Scientist: How does this 91-residue minibinder sit on its target, a thioesterase domain-containing protein from Alphaproteobacteria?

Target: MNDETPLWQKMASAGAMMIQGTPQARALGMRVVSITEARAVVEVDWREDLVGDPETGVIASGVVTTLLDNSCGVAAFAALSEPTSTATLDLRIDYMRPARKGATIRADAHCYRMTKTVAFVRAFAFDSADETDPVAAAQAAFMMGTSSRMGKNRRPPA

Starting binder: GFKFELIGGGKEQIVEVPFNIDDIVFFSQIYQLLSASPKYRKEAKRRIKKMIKKTDNPEFRKLLKKLYKDENLSAYSFLRHSADFLEKYIQ

Computed backbone of the complex, before any changes:
Amino acid sequence: MNDETPLWQKMASAGAMMIQGTPQARALGMRVVSITEARAVVEVDWREDLVGDPETGVIASGVVTTLLDNSCGVAAFAALSEPTSTATLDLRIDYMRPARKGATIRADAHCYRMTKTVAFVRAFAFDSADETDPVAAAQAAFMMGTSSRMGKNRRPPA
Amino acid sequence: GFKFELIGGGKEQIVEVPFNIDDIVFFSQIYQLLSASPKYRKEAKRRIKKMIKKTDNPEFRKLLKKLYKDENLSAYSFLRHSADFLEKYIQ
Repeated sequence: MNDETPLWQKMASAGAMMIQGTPQARALGMRVVSITEARAVVEVDWREDLVGDPETGVIASGVVTTLLDNSCGVAAFAALSEPTSTATLDLRIDYMRPARKGATIRADAHCYRMTKTVAFVRAFAFDSADETDPVAAAQAAFMMGTSSRMGKNRRPPA
Repeated sequence: GFKFELIGGGKEQIVEVPFNIDDIVFFSQIYQLLSASPKYRKEAKRRIKKMIKKTDNPEFRKLLKKLYKDENLSAYSFLRHSADFLEKYIQ
């Protein structure tokens, strides 16, 4: 039996390129580290220009938000059974504590449910290897579109 | 280029793509344009044609030529062509 490349692996490669090419991913220096079926790991390194509080060196919470949103998007692409577009329907984040100064922040996202039109994803952000102590937790939903549904009426980004 | 891991099906594989940051930004911008509406197909193809002449990356040029050949290029076919092209970088 031939060991053909699964669709999710092919789609993950294209999705990773698409996500890493967004303005927010470039500005933050986000990188896709690994993708498994329906799961993605994305990281951002600490940089002084990402700091939200100069006194503490704590990274801005918006960086964590963007990391979680993008990692959930990659996980949704990695869960696809056919090529399709995605759009965020909902993103809820519990910010548990600031990330440590100097730490790389790792988001681990898992698309745990796919209906015909909606992908449900959860993710955690970590500033260390201790997965019992996340910095933030996210719950997301993405609209999975067809060209007749999602792509036909969207305006291009400015 | 950029590099990441694919883990699944009892395998761990590396994707290493010989594209620079500017290539990846252009790739993302074209997808976003096609995703906004099918009416932007001609504009997307015009930008791809211009980049085919401009880029100094032969592998990126090959991908762009594959995309340009599709007379009915859409967000879906863009992803499909790209996924098929990128498969060769999965190790």

Colleague: Its first strand pairs with the target's backbone at V33 and I35, while its first and fourth helices rest against the target helix carrying S13, A14, M17 and M18. All structures and binding effects here are computed, not measured.

Scientist: The first trial swaps L to Q at binder position 6, a strand residue touching target Q9. What does that do to binding?

Colleague: It greatly impairs predicted binding, leaving no reliable pose. A polar amide probably replaces leucine's nonpolar packing poorly. The start remains the template, the best design so far, on which each trial is built and judged.

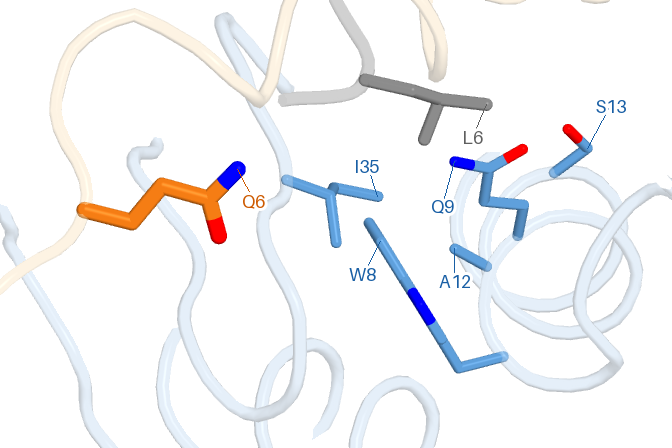
L to Q at position 6, overlaid on the template's pose, with the old side chain gray, the new orange, and target W8, Q9 and I35 blue. Throughout, dashed lines are the polar contacts of just the one model drawn; a bond that most other predictions lack is treated as absent in the text.

Scientist: Next come K to Y at position 11, S to H at 28 and R to Y at 80. The lysine forms a salt bridge with target D3, the serine hydrogen-bonds to target M18's backbone beside G21, and the arginine grazes target P83. Is the binder less sticky?

Colleague: Yes, far less, by prediction, and its placement is uncertain. Histidine may crowd the target helix, but no swap is isolated.

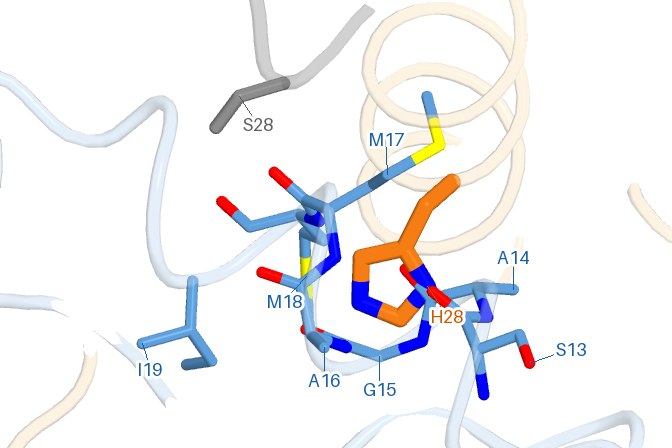
S to H at position 28, overlaid on the template's pose, near target M17 and M18.

Scientist: Is complex formation favoured by I to R at position 90, a loop residue skimming target T5, Q9 and S13?

Colleague: Predicted formation is about unchanged, so the template stays. Arginine only brushes target T5 and Q9, probably too peripheral to matter.

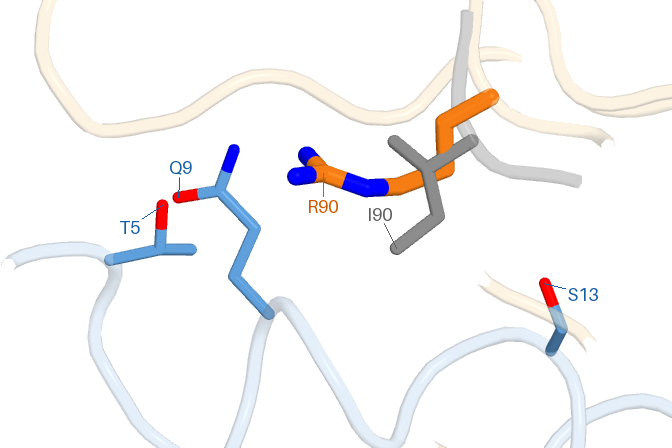
I to R at position 90, with target T5, Q9 and S13.

Scientist: Binder L86, on the fourth helix, lies against target S13, A14 and M17. Is binding worse or better with L to W at position 86?

Colleague: Much worse, the prediction says, with no dependable pose. Tryptophan is probably too bulky where these helices meet.

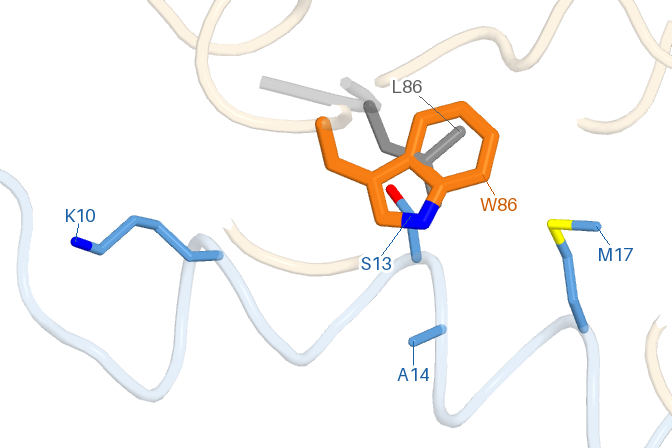
L to W at position 86, with target S13, A14 and M17.

Scientist: Binder I7 pairs with target I35's backbone and touches T36. Predict the consequence of I to E at position 7 for engagement.

Colleague: Weaker engagement is expected. Both contacts persist, so they don't explain it. Glutamate may support the strand less well, or its charge may be unwelcome.

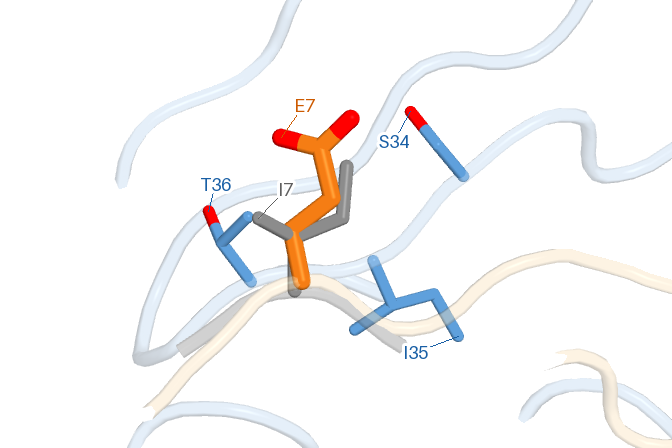
I to E at position 7, with target S34, I35 and T36.

Scientist: Binder E5 pairs with the backbone of target V33 and I35 and touches S34. Explain what E to K at position 5 does.

Colleague: It greatly enhances predicted binding and becomes the template. Lysine keeps those contacts, while binder L6 reaches target W8 and binder E87 gains a salt bridge to target K10. The new lysine forms none itself, but may suit the local charge, since the target strand ends at E37.

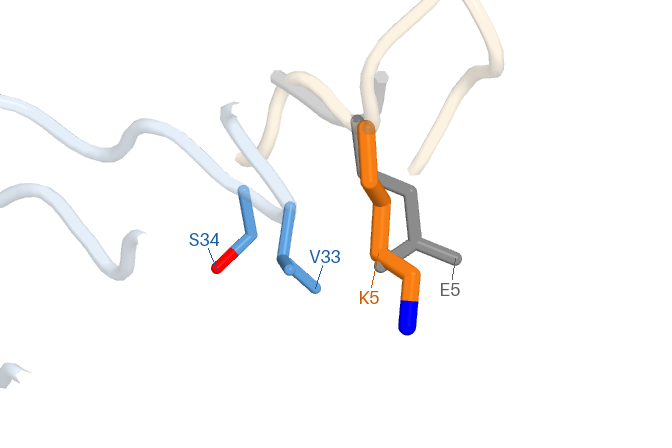
E to K at position 5, with target V33 and S34.

Scientist: Now take S to N at position 28, Y to N at 76 and E to D at 87. On the target, the serine meets M18 and G21, the tyrosine T84, and the glutamate T5 and K10. Does the binder become less sticky?

Colleague: No, about equally sticky in the model, so none is kept. Binder N28 retains the hydrogen bond to target M18. Binder N76 gains hydrogen bonds to target S85, while the shorter D87 loses the salt bridge, so the effects may cancel.

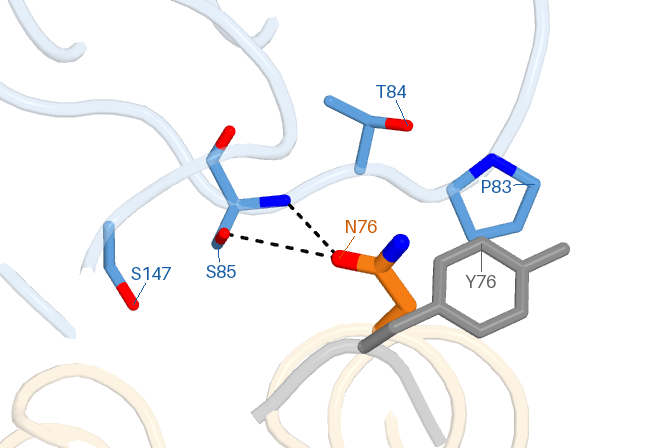
Y to N at position 76, with target P83, T84 and S85.

Scientist: Binder I21, on the first helix, leans on target R26. Is complex formation favoured or disfavoured by I to D at position 21?

Colleague: Favoured, as computed, and this becomes the template. Aspartate keeps the contact and adds a salt bridge to that arginine, the likely source of the gain.

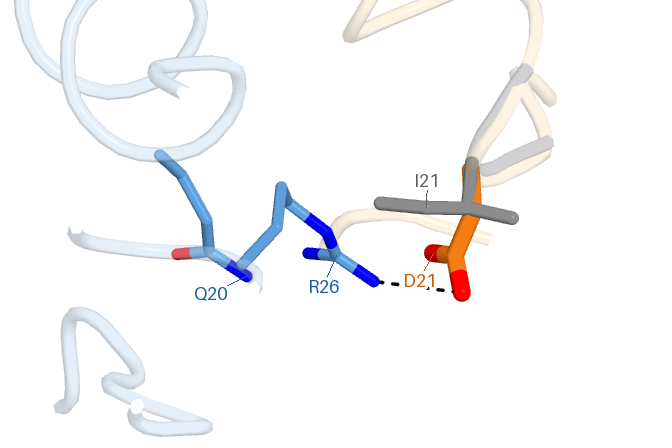
I to D at position 21, with target Q20 and R26.

Scientist: Consider V to Y at position 17, S to K at 35 and Y to N at 76. The valine grazes target M17, the serine skims target S85, S147 and S148, and the tyrosine now rests on target P83. Worse or better?

Colleague: Most likely neither, by prediction, and the template stays. Binder Y17, K35 and N76 hydrogen-bond to target S13, T86 and S85 respectively. Such bonds may only repay the cost of displacing water.

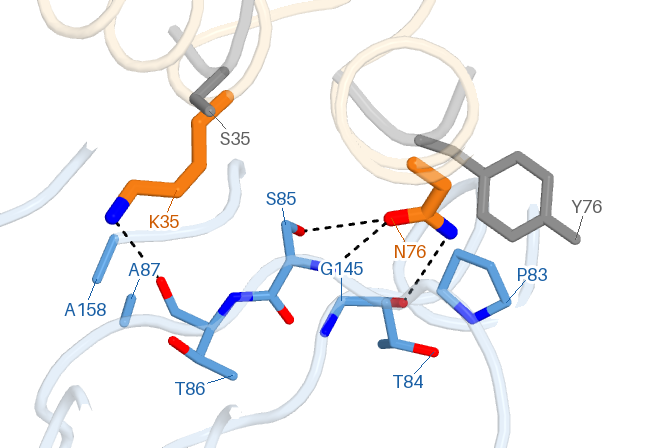
S to K at position 35 and Y to N at 76, with target P83, S85 and T86.

Scientist: Binder F2 covers target A16, M17 and Q20. What does F to V at position 2 mean for engagement?

Colleague: Probably weaker engagement, as modelled. Valine still touches target M17 and Q20 but loses A16, suggesting that the broad ring covers this helix better.

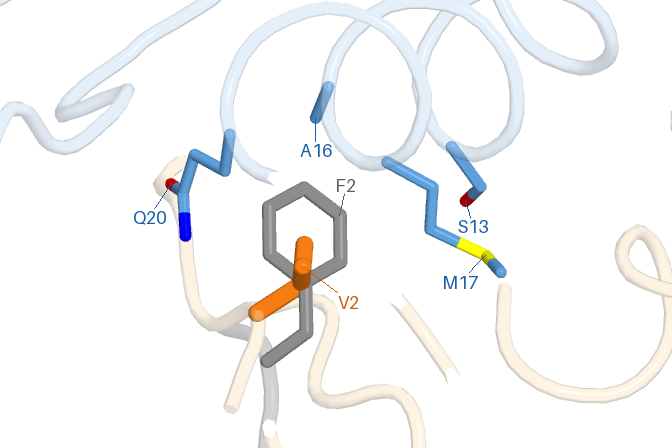
F to V at position 2, with target A16, M17 and Q20.

Scientist: What does V to Y at position 17 do alone, replacing that second-strand valine at the edge of target M17?

Colleague: It severely impairs predicted binding. Tyrosine again hydrogen-bonds to target S13, so the contacts offer little explanation. Its earlier companions may have offset a cost of its bulk.

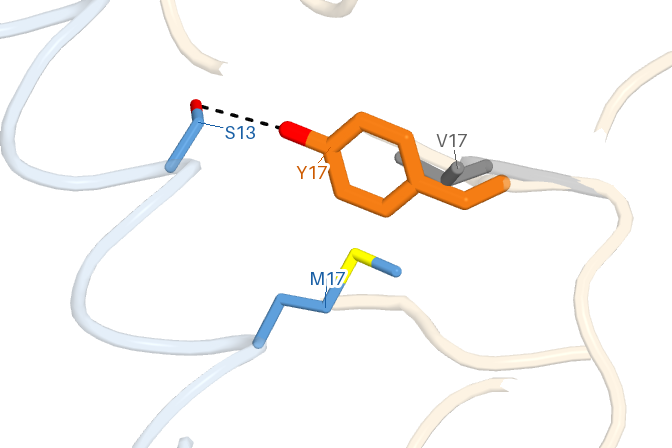
V to Y at position 17, with target S13 and M17.

Scientist: Binder L6 now nestles against target W8, Q9 and I35. With L to V at position 6, is the binder less sticky?

Colleague: Yes, it is predicted to be far less sticky. Valine keeps target W8 and Q9 but misses I35. Taken with glutamine's result, this suggests the site needs both reach and nonpolar character.

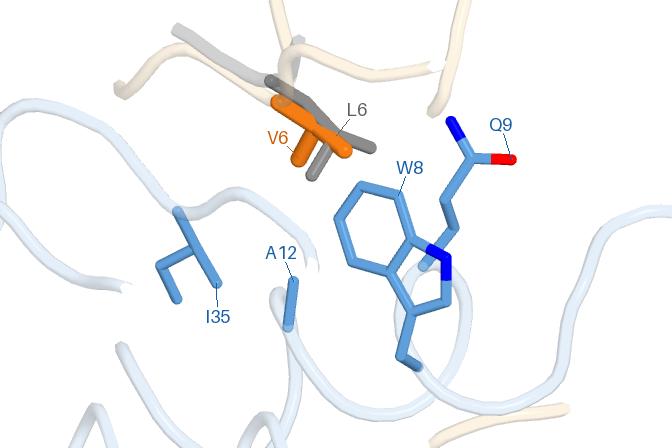
L to V at position 6, with target W8, Q9 and I35.

Scientist: Another trial combines V to Y at position 17, S to L at 82 and L to I at 86. The valine and serine lightly touch target M17 and A14 respectively, and the leucine meets both, plus S13. Is complex formation favoured?

Colleague: It is essentially unaffected in the prediction, so the template holds. Binder Y17 contacts target S13 and M17, binder L82 covers target A14 and M17, and binder I86 loses target A14. The added leucine may compensate for tyrosine, though it isn't isolated.

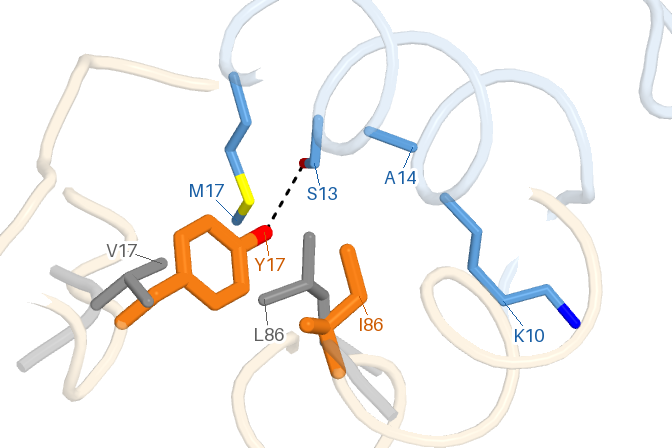
L to I at position 86 and V to Y at 17, with target S13, A14 and M17.

Scientist: Binder A83 sits against target K10 and M11. Does binding get worse or better with A to S at position 83?

Colleague: Worse, by prediction. Serine keeps target K10 but loses M11. Its hydroxyl probably suits this snug helical contact less well.

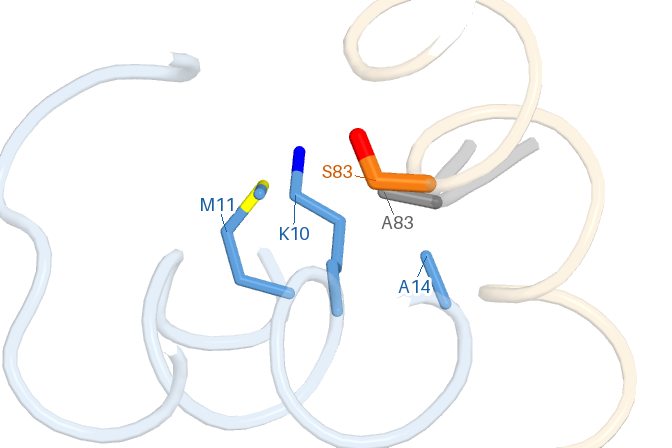
A to S at position 83, with target K10, M11 and A14.

Scientist: Predict engagement with G to P at position 8, S to N at 28 and L to I at 86. On the target, the glycine brushes W8 and Q9, the serine meets M18 and G21, and the leucine S13, A14 and M17.

Colleague: Much weaker engagement is expected. Proline presses on target W8 and Q9, asparagine keeps the backbone bond and reaches target T22, and isoleucine retains leucine's partners. Those contacts don't explain the drop. Proline might strain the strand, but the blame can't be assigned.

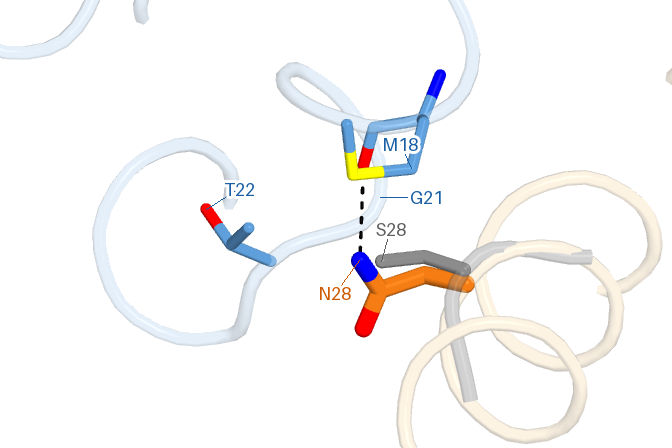
S to N at position 28, with target M18, G21 and T22.

Scientist: Take F to V at position 4, Y to N at 76 and S to L at 82. The phenylalanine touches target S13, V32 and I35, the tyrosine meets target P83, and the serine grazes target A14. What happens to binding?

Colleague: Predicted binding is enhanced, and all three are kept. Binder V4 touches target S13, A16 and I35, binder N76 hydrogen-bonds to target S85, and binder L82 covers target A14 and M17. Together these may outweigh the lost backbone bond to target V33 and binder F27's lost packing. No single swap can take the credit.

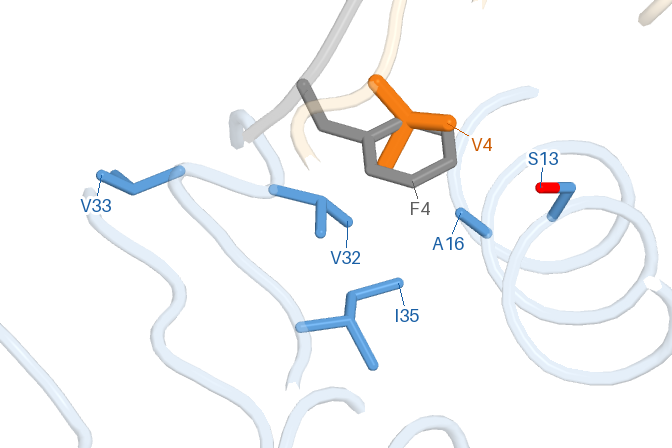
F to V at position 4, with target S13, A16, V32 and I35.

Scientist: Which design is best overall?

Colleague: That one, carrying binder V4, K5, D21, N76 and L82. It is predicted to bind far better than the start, with a confidently modelled interface.

Final binder: GFKVKLIGGGKEQIVEVPFNDDDIVFFSQIYQLLSASPKYRKEAKRRIKKMIKKTDNPEFRKLLKKLYKDENLSANSFLRHLADFLEKYIQ

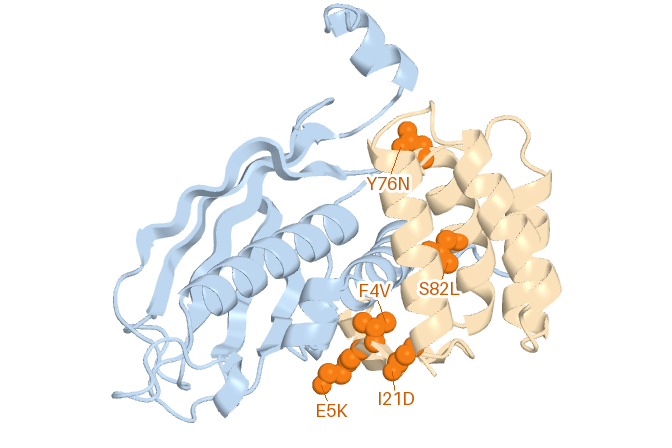
The final complex, with the target pale blue, the binder pale orange and side chains differing from the start as orange spheres.

Scientist: So what does this target want from a binder?

Colleague: The predictions favour a strand paired with target I35 through binder positions 5 and 7, with lysine and isoleucine there rather than glutamate, and leucine between them. They favour nonpolar cover along the target helix from K10 to M18, supplied by binder F2, V17, L79, A83 and L86. Around that core, binder D21 matches target R26, and binder S28 bonds to target M18's backbone. Binder V4, N76 and L82 are supported only as a set.

On the binder, they disfavour shrinking 2 or 6, making 6 or 83 polar, tryptophan at 86 and tyrosine alone at 17. An extra hydrogen bond does not by itself promise better predicted binding.